The binder covered a largely hydrophobic surface on the target, an Fe/B12 periplasmic-binding domain-containing protein from Chloroflexota. The surface consisted of one face of a leucine-rich helix, bordered by strand and loop residues. The binder was a 74-residue minibinder that laid its first two helices across this patch.

Target sequence: MDSDFLLRQLEDANATMPSKTIVLWGQGGLLVSSVELLLAMNVGWNVISIPVEQNGLALIQAVDDLNPDVVIIQKDHPRPNSQLPARLIQSHSGLKVITLNLTNNFMEVYSKQSILIRSAADLISAIESGPVNSKHQ

Starting binder sequence: SEEEEEFEEVEREFNLAYRFFRAAVEASGSEERRRKVREEFEKIVEEYMEKQDFSPRAKRFIRRLLRGPFAEFA

The predicted pose of the binder on its target:
Amino acid sequence: MDSDFLLRQLEDANATMPSKTIVLWGQGGLLVSSVELLLAMNVGWNVISIPVEQNGLALIQAVDDLNPDVVIIQKDHPRPNSQLPARLIQSHSGLKVITLNLTNNFMEVYSKQSILIRSAADLISAIESGPVNSKHQ
Amino acid sequence: SEEEEEFEEVEREFNLAYRFFRAAVEASGSEERRRKVREEFEKIVEEYMEKQDFSPRAKRFIRRLLRGPFAEFA
Repeated sequence: MDSDFLLRQLEDANATMPSKTIVLWGQGGLLVSSVELLLAMNVGWNVISIPVEQNGLALIQAVDDLNPDVVIIQKDHPRPNSQLPARLIQSHSGLKVITLNLTNNFMEVYSKQSILIRSAADLISAIESGPVNSKHQ
Repeated sequence: SEEEEEFEEVEREFNLAYRFFRAAVEASGSEERRRKVREEFEKIVEEYMEKQDFSPRAKRFIRRLLRGPFAEFA
């Protein structure tokens, strides 16, 4: 049981706010811990870190167990697995997978939507959709 | 030169991590929370140094980085 996590939950006055569960899979160390620090500033986010020493199968099993909303993968670790985001989104509808490369400042966002087709207009709408992180007023 | 490469790698990693630390401080809503964020970053850096088996010179270099940029930002 992580006592720092429990203390943080007790310090939050607003425990009923909607929450996201975020799994962070990366090479432990300064960069990953600093990302965790930033993520912890967001009320309602439950951040769970899995060290990269556990292989990709261990990550998949943890995602199955935790059913998170977001998985963040540190892409710039020594042995990137390019198939891992696709495998995760194939098996987990609604999951967002973010690969984060801190050495070149790029991230990639992967997601899958499963849409029940009720009319041909649904296909047109899906074709015309913008990026997931784009916001229209 | 191995030592020089070690220092360059350490400085690069610290500068990247520092960017996330600054973002966390800027996201904090109170002076009390900013103080906690600074304390947590210092812990993160110290734990990193203990785990990474750096040379004594590299550890001193990292601590100087903490006192310089960290103190100026705070």

All structures and binding effects described here were predicted by computation, and none was measured experimentally. Each step mutated the current lead, meaning the best design up to that point, and was compared with it.

## Step 1: A24V+E40Q

The A24V+E40Q variant was predicted to bind more weakly than the starting design, which remained the current lead. Binder Ala24, on helix 1, had nestled among target Leu37, Leu38 and Met41, while Glu40, on helix 2, only grazed target Leu37. The variant could not be placed reliably on the target. A branched valine may have crowded the space that alanine filled, although the two mutations were not tested separately.

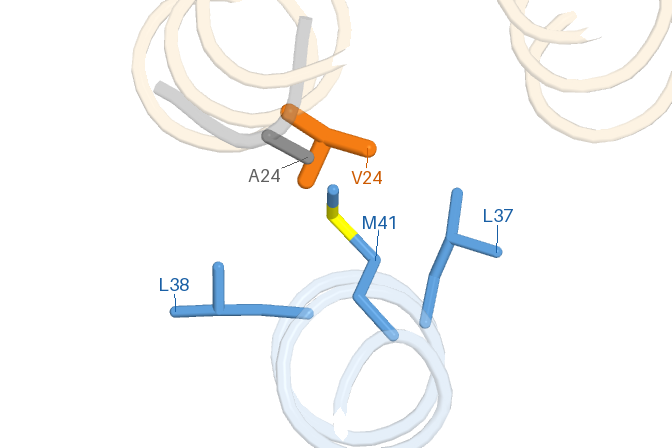
A24V beside target Leu37, Leu38 and Met41, with the old side chain in gray, the new one in orange and target residues in blue. In every panel, a dashed line is a polar contact in that particular model; the text follows the consensus of the predictions, so the two can differ.

## Step 2: F14Y+A17Q+A24W

F14Y+A17Q+A24W brought a large predicted loss and was dropped. On binder helix 1, Ala17 had rested against target Leu30, with Phe14 at the margin of the same leucine. No dependable binding arrangement emerged afterwards. Two interface alanines had become much larger residues, so a plausible reading was that the helix could no longer approach closely enough.

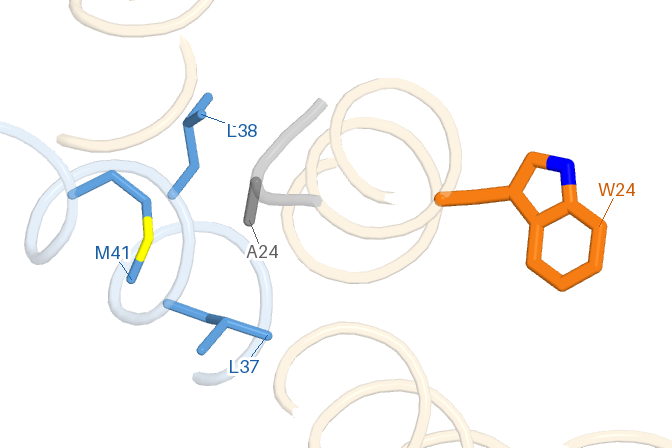
A24W laid onto the earlier design's pose, with target Leu37, Leu38 and Met41.

## Step 3: F41L+I44D+Y48Q

Predicted affinity was lower with F41L+I44D+Y48Q, so the starting design stayed. All three sites lay on binder helix 2: Phe41 had contacted target Leu37, Ile44 had spanned target Leu30, Ser33 and Leu37, and Tyr48 had covered target Leu30. The variant's position on the target was uncertain. Removing two aromatic rings and putting a carboxylate beside leucines probably spoiled a hydrophobic face, since burying an unpaired charge is costly.

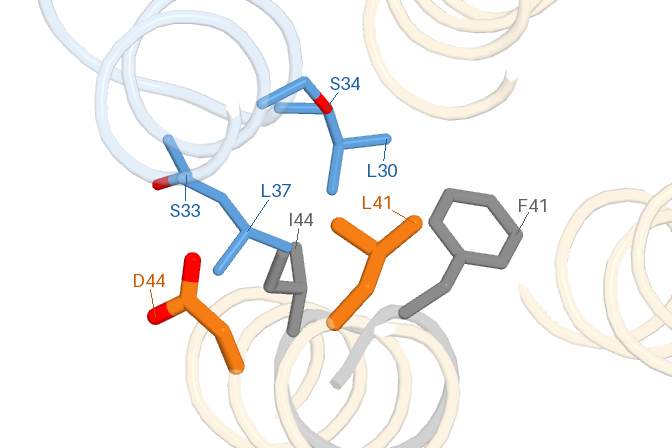
F41L and I44D with target Leu30, Ser33, Ser34 and Leu37.

## Step 4: Y48W

With Y48W, the binder was predicted to bind far more tightly, and this variant became the current lead. Binder Trp48 lay against target Leu30, just as the tyrosine had. Because it was the only mutation, the gain could be assigned to it. The broader indole ring likely shielded the same leucine from water more completely.

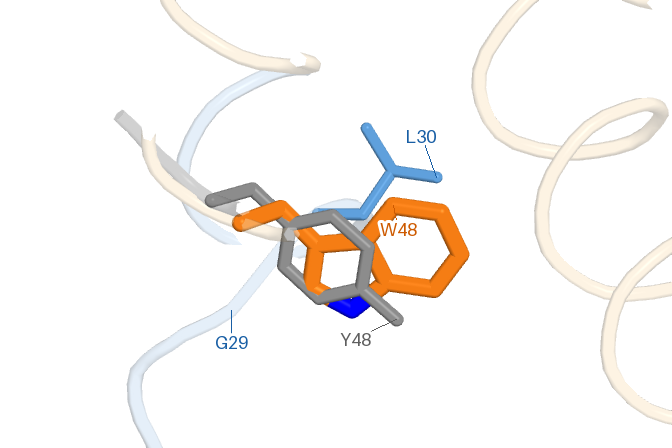
Y48W next to target Gly29 and Leu30.

## Step 5: A17V+F20Q

A17V+F20Q underperformed the current lead in silico by a wide margin and was discarded. Binder Phe20 had sat against target Ser34, Val35 and Leu38, and binder Ala17 against target Leu30. The variant yielded no trustworthy complex. Glutamine would be a poor substitute for a ring on this mostly nonpolar patch, and valine may have been awkward in the alanine's place, but their effects could not be separated.

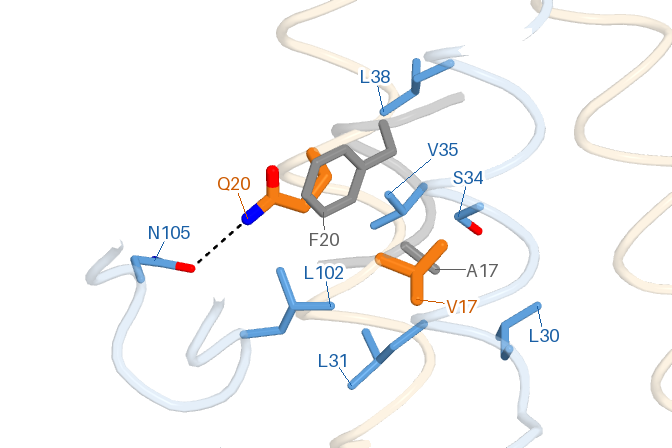
F20Q and A17V among target residues including Leu30, Leu31, Ser34, Val35 and Leu38.

## Step 6: A23G+K36R

A23G+K36R gave a predicted gain, and both mutations joined Y48W in the current lead. Losing the methyl group at binder position 23, on helix 1, reduced its packing against target Leu38 to a light touch. On helix 2, Arg36 brushed target Phe5, whereas the lysine had had no consistent partner. Binder Leu16 also lost its contact with target Leu102. These changes did not explain the improvement.

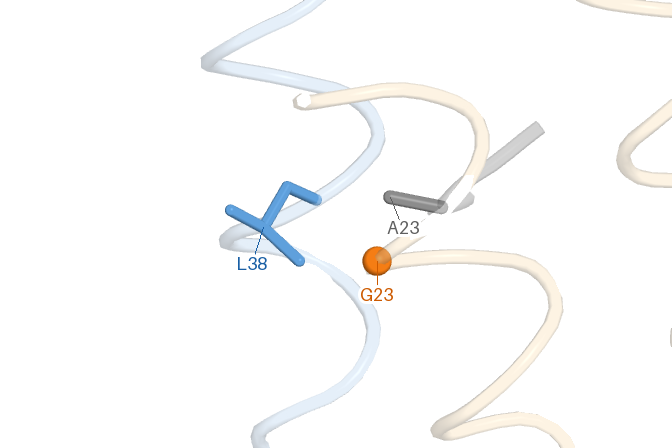
A23G alongside target Leu38.

## Step 7: F14I+L16H

The F14I+L16H variant had lower predicted affinity and was not kept. Binder position 14 stayed at the fringe of target Leu30. Binder Leu16 had leaned on target Leu31, whereas His16 lay against target Leu102 and hydrogen-bonded to its backbone. Elsewhere, binder Ile44 came away from target Leu30. The new hydrogen bond apparently did not make up for the lost hydrophobic packing.

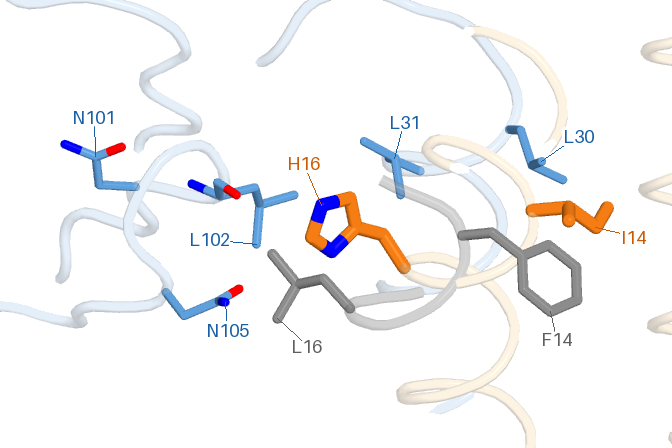
L16H and F14I with target Leu30, Leu31, Asn101, Leu102 and Asn105.

## Step 8: F14H+I44Y

F14H+I44Y was predicted to bind much more weakly, leaving the current lead in place. Binder Ile44 had fitted against target Leu30 and Ser33, and binder Phe14 had skimmed that leucine. The new complex was too uncertain for its contacts to be read. Tyrosine may have been too long for the isoleucine's space, and a more polar residue at position 14 may have contributed.

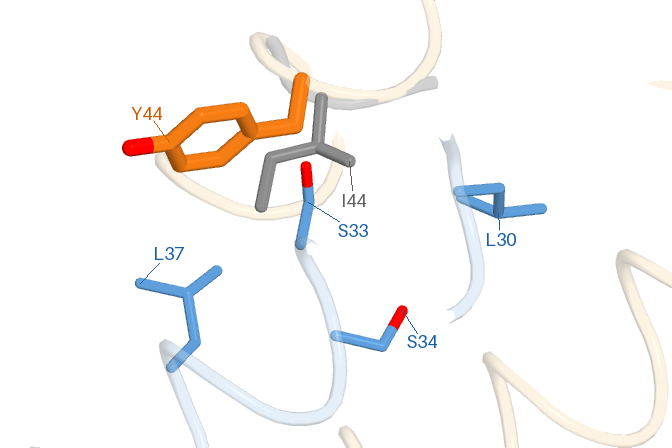
I44Y near target Leu30, Ser33, Ser34 and Leu37.

## Step 9: A24I+R33N+R36Q

For A24I+R33N+R36Q, the result was a large predicted loss, and none of the mutations was retained. Binder Ala24 had been tucked against target Leu37 and Leu38. On helix 2, Arg33 had made no lasting contact and Arg36 only a faint one with target Phe5. No reliable placement was found for the variant. Crowding at position 24 was the likeliest cause, in keeping with the valine and tryptophan variants, though two positive charges were also removed.

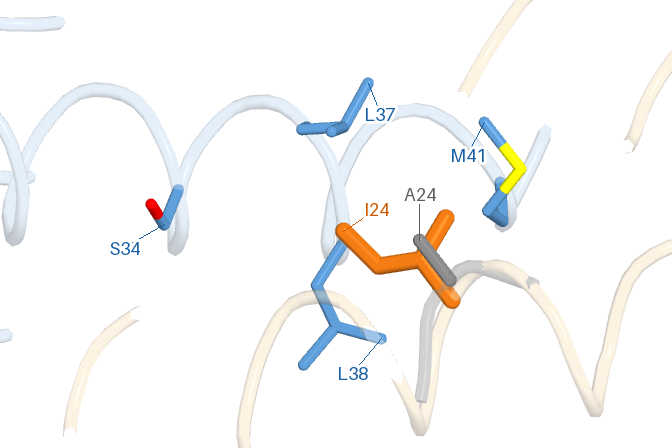
A24I superimposed on the earlier design's pose, with target Ser34, Leu37, Leu38 and Met41.

## Step 10: R12K+L16I+G23A

R12K+L16I+G23A left predicted affinity essentially unchanged, and the current lead stood. On binder helix 1, Arg12 had lightly touched target Leu102, Thr103 and Asn105, while Lys12 grazed only Thr103. Binder Ile16 kept target Leu31 and added Leu102, and binder Ala23 restored packing against target Leu38. Binder Glu13 picked up target Leu31 as binder Phe20 traded that residue for Leu102. The conservative mutations seemed to redistribute contacts without net benefit.

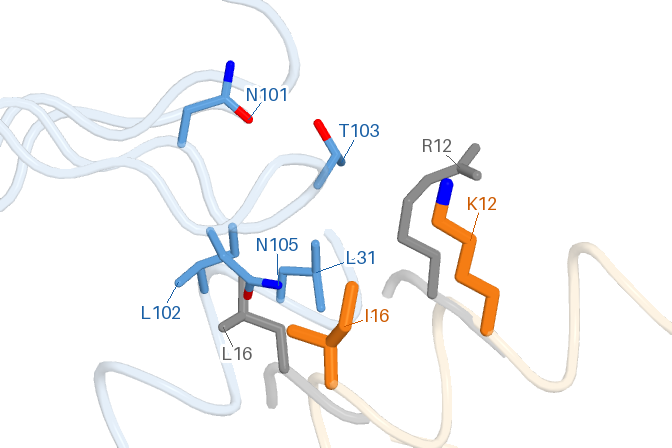
L16I and R12K with target Leu31, Asn101, Leu102, Thr103 and Asn105.

## Step 11: F14Q+A27M+R33Q

F14Q+A27M+R33Q strongly underperformed in silico and was set aside. Binder Gln14 remained marginal to target Leu30, as the phenylalanine had been. Binder Met27, on helix 1, met target Met41 like the alanine before it, and the previously unengaged position 33 now reached Met41 too. The contacts offered no clear reason for so large a loss.

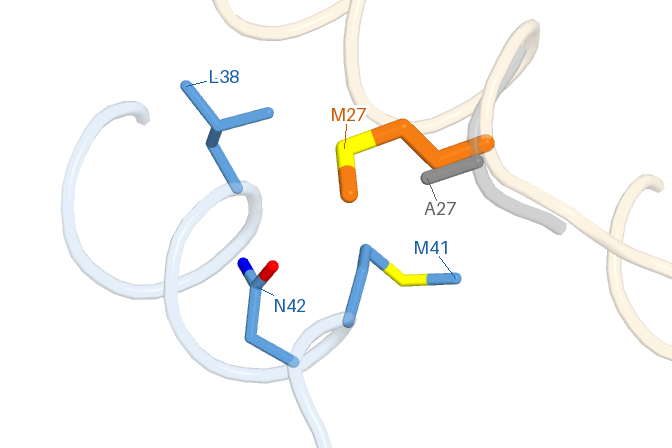
A27M beside target Leu38, Met41 and Asn42.

## Step 12: A17S+S28A+E40K

Predicted affinity was higher with A17S+S28A+E40K, and all three mutations were carried forward. Binder Ser17 preserved the alanine's contact with target Leu30 and added a hydrogen bond to the backbone of target Leu31. Binder position 28 still only skirted target Met41, and Lys40 lay along target Leu37 as Glu40 had in the preceding lead. Serine may have helped by supplying a hydroxyl with little extra bulk, but no variant isolated it.

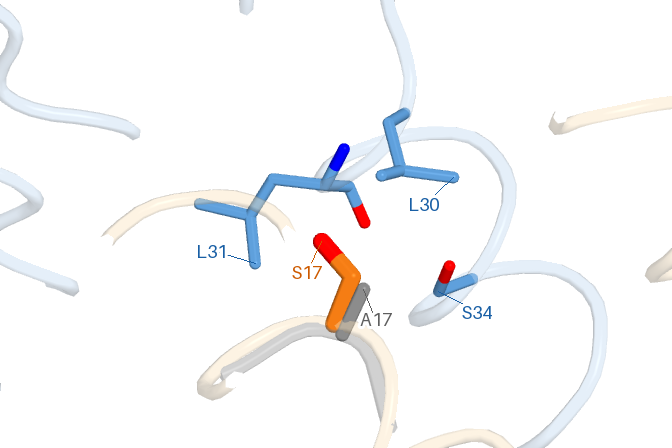
A17S with target Leu30, Leu31 and Ser34.

## Step 13: F20L+A28V

The F20L+A28V variant was predicted to bind far more weakly and went no further. Binder Phe20 had reached target Leu31, Ser34, Val35, Leu38 and Leu100, of which Leu20 held only Ser34 and Val35. Binder Val28 settled against target Met41, but neighboring Ala27 lost its own contact there. Leucine probably lacked the breadth to cover the ring's patch despite being hydrophobic, and the rearrangement around Met41 may have added to the loss.

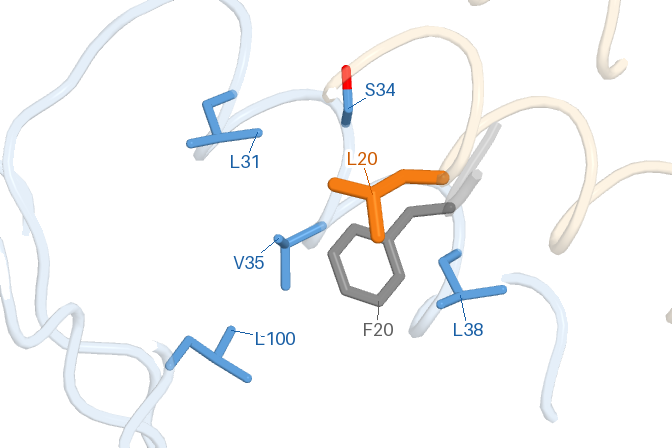
F20L among target Leu31, Ser34, Val35, Leu38 and Leu100.

## Step 14: E39Q

E39Q performed about as well as the current lead in silico and was not adopted. Neither glutamate nor glutamine at this binder helix 2 position made a persistent contact with the target, which was consistent with the charge mattering little there.

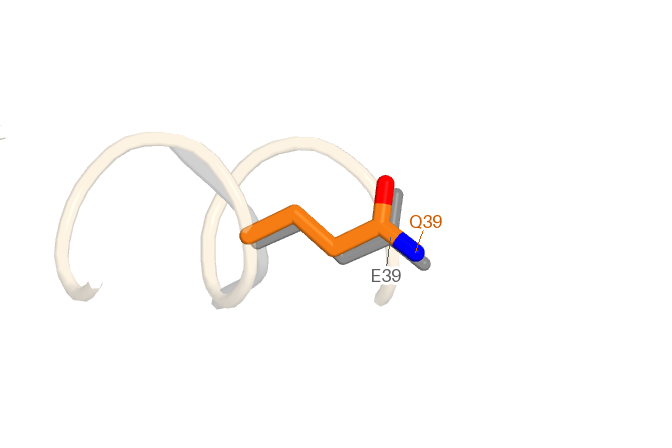
E39Q, with no target residue near enough to be drawn.

## Step 15: F20W+R36Y

F20W+R36Y produced a predicted loss, so the current lead was retained. The binder shifted on the target. Its Trp20 kept target Ser34, Val35 and Leu38 but exchanged Leu31 and Leu100 for Leu102. Its Tyr36 rested on target Met41, whereas Arg36 had grazed target Asp4 and Leu7. Binder Arg19 gained a hydrogen bond to target Asn105, but binder Glu13 left target Leu30 and Leu102, and binder Phe14 also left Leu30. The new rings may have been accommodated only at the expense of packing earlier in helix 1.

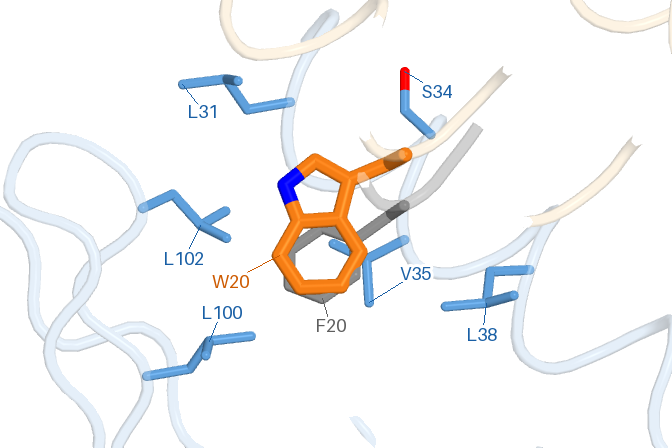
F20W with target Leu31, Ser34, Val35, Leu38, Leu100 and Leu102.

## Step 16: E13K+K40E+F41D

With E13K+K40E+F41D, predicted affinity was much lower, and the variant was rejected. Binder Glu13 had lain against target Leu30 and Leu102, binder Lys40 against target Leu37, and binder Phe41 against target Leu30. No convincing bound arrangement remained. Replacing a ring with aspartate beside a leucine was a likely cause, though the charge reversal at position 13 could also have mattered. Glutamate at position 40 had been tolerated in earlier leads.

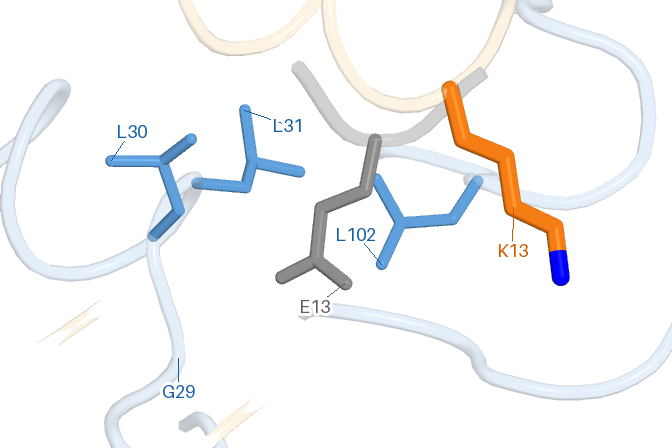
E13K near target Gly29, Leu30, Leu31 and Leu102.

## The final design

The best design was the lead from step 12, which carried A17S+A23G+S28A+K36R+E40K+Y48W. It was predicted to bind far more tightly than the starting design, and its interface was modelled with confidence.

Final binder sequence: SEEEEEFEEVEREFNLSYRFFRGAVEAAGSEERRRRVREKFEKIVEEWMEKQDFSPRAKRFIRRLLRGPFAEFA

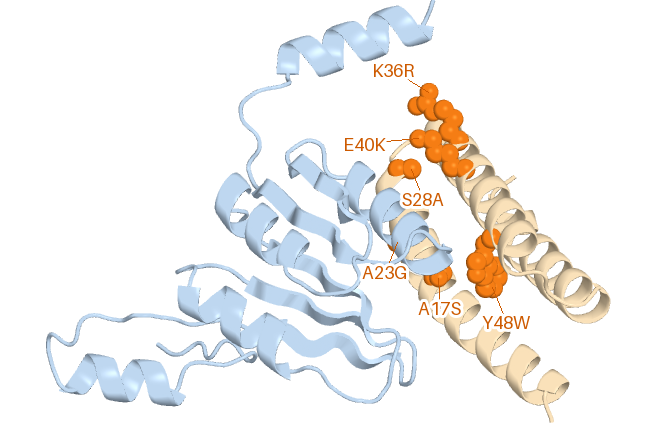
The whole final complex, with the target in pale blue, the binder in pale orange and side chains that differ from the start as orange spheres.

## What the target wanted from a binder

The predictions favored a hydrophobic face with side chains closely matched in size to the target helix. Tryptophan at binder position 48, over target Leu30, gave the only gain traceable to a single mutation. Binder Phe14, Phe41 and Ile44 gathered around the same leucine. At binder position 20, the predictions favored phenylalanine, which bridged the target helix and Leu100 on a strand. Variants carrying glutamine, leucine or tryptophan there all fared worse, each alongside another mutation.

Small residues were favored where helix 1 lay close to the target: alanine at position 24 against target Leu37 and Leu38, and alanine or serine at position 17, where serine could bond to the target backbone. Binder Leu16 covered target Leu31, and binder Ala27 and Val37 covered target Met41. Binder Arg33 formed a salt bridge with target Glu11 in the final model, though its value was never tested alone.

The predictions argued against bulk at binder position 24, aspartate at 41 or 44, and tyrosine at 44, all inferred from combined mutations. An added hydrogen bond did not ensure a predicted gain, and variants that acquired one while giving up packing around target Leu30 and Leu31 underperformed in silico.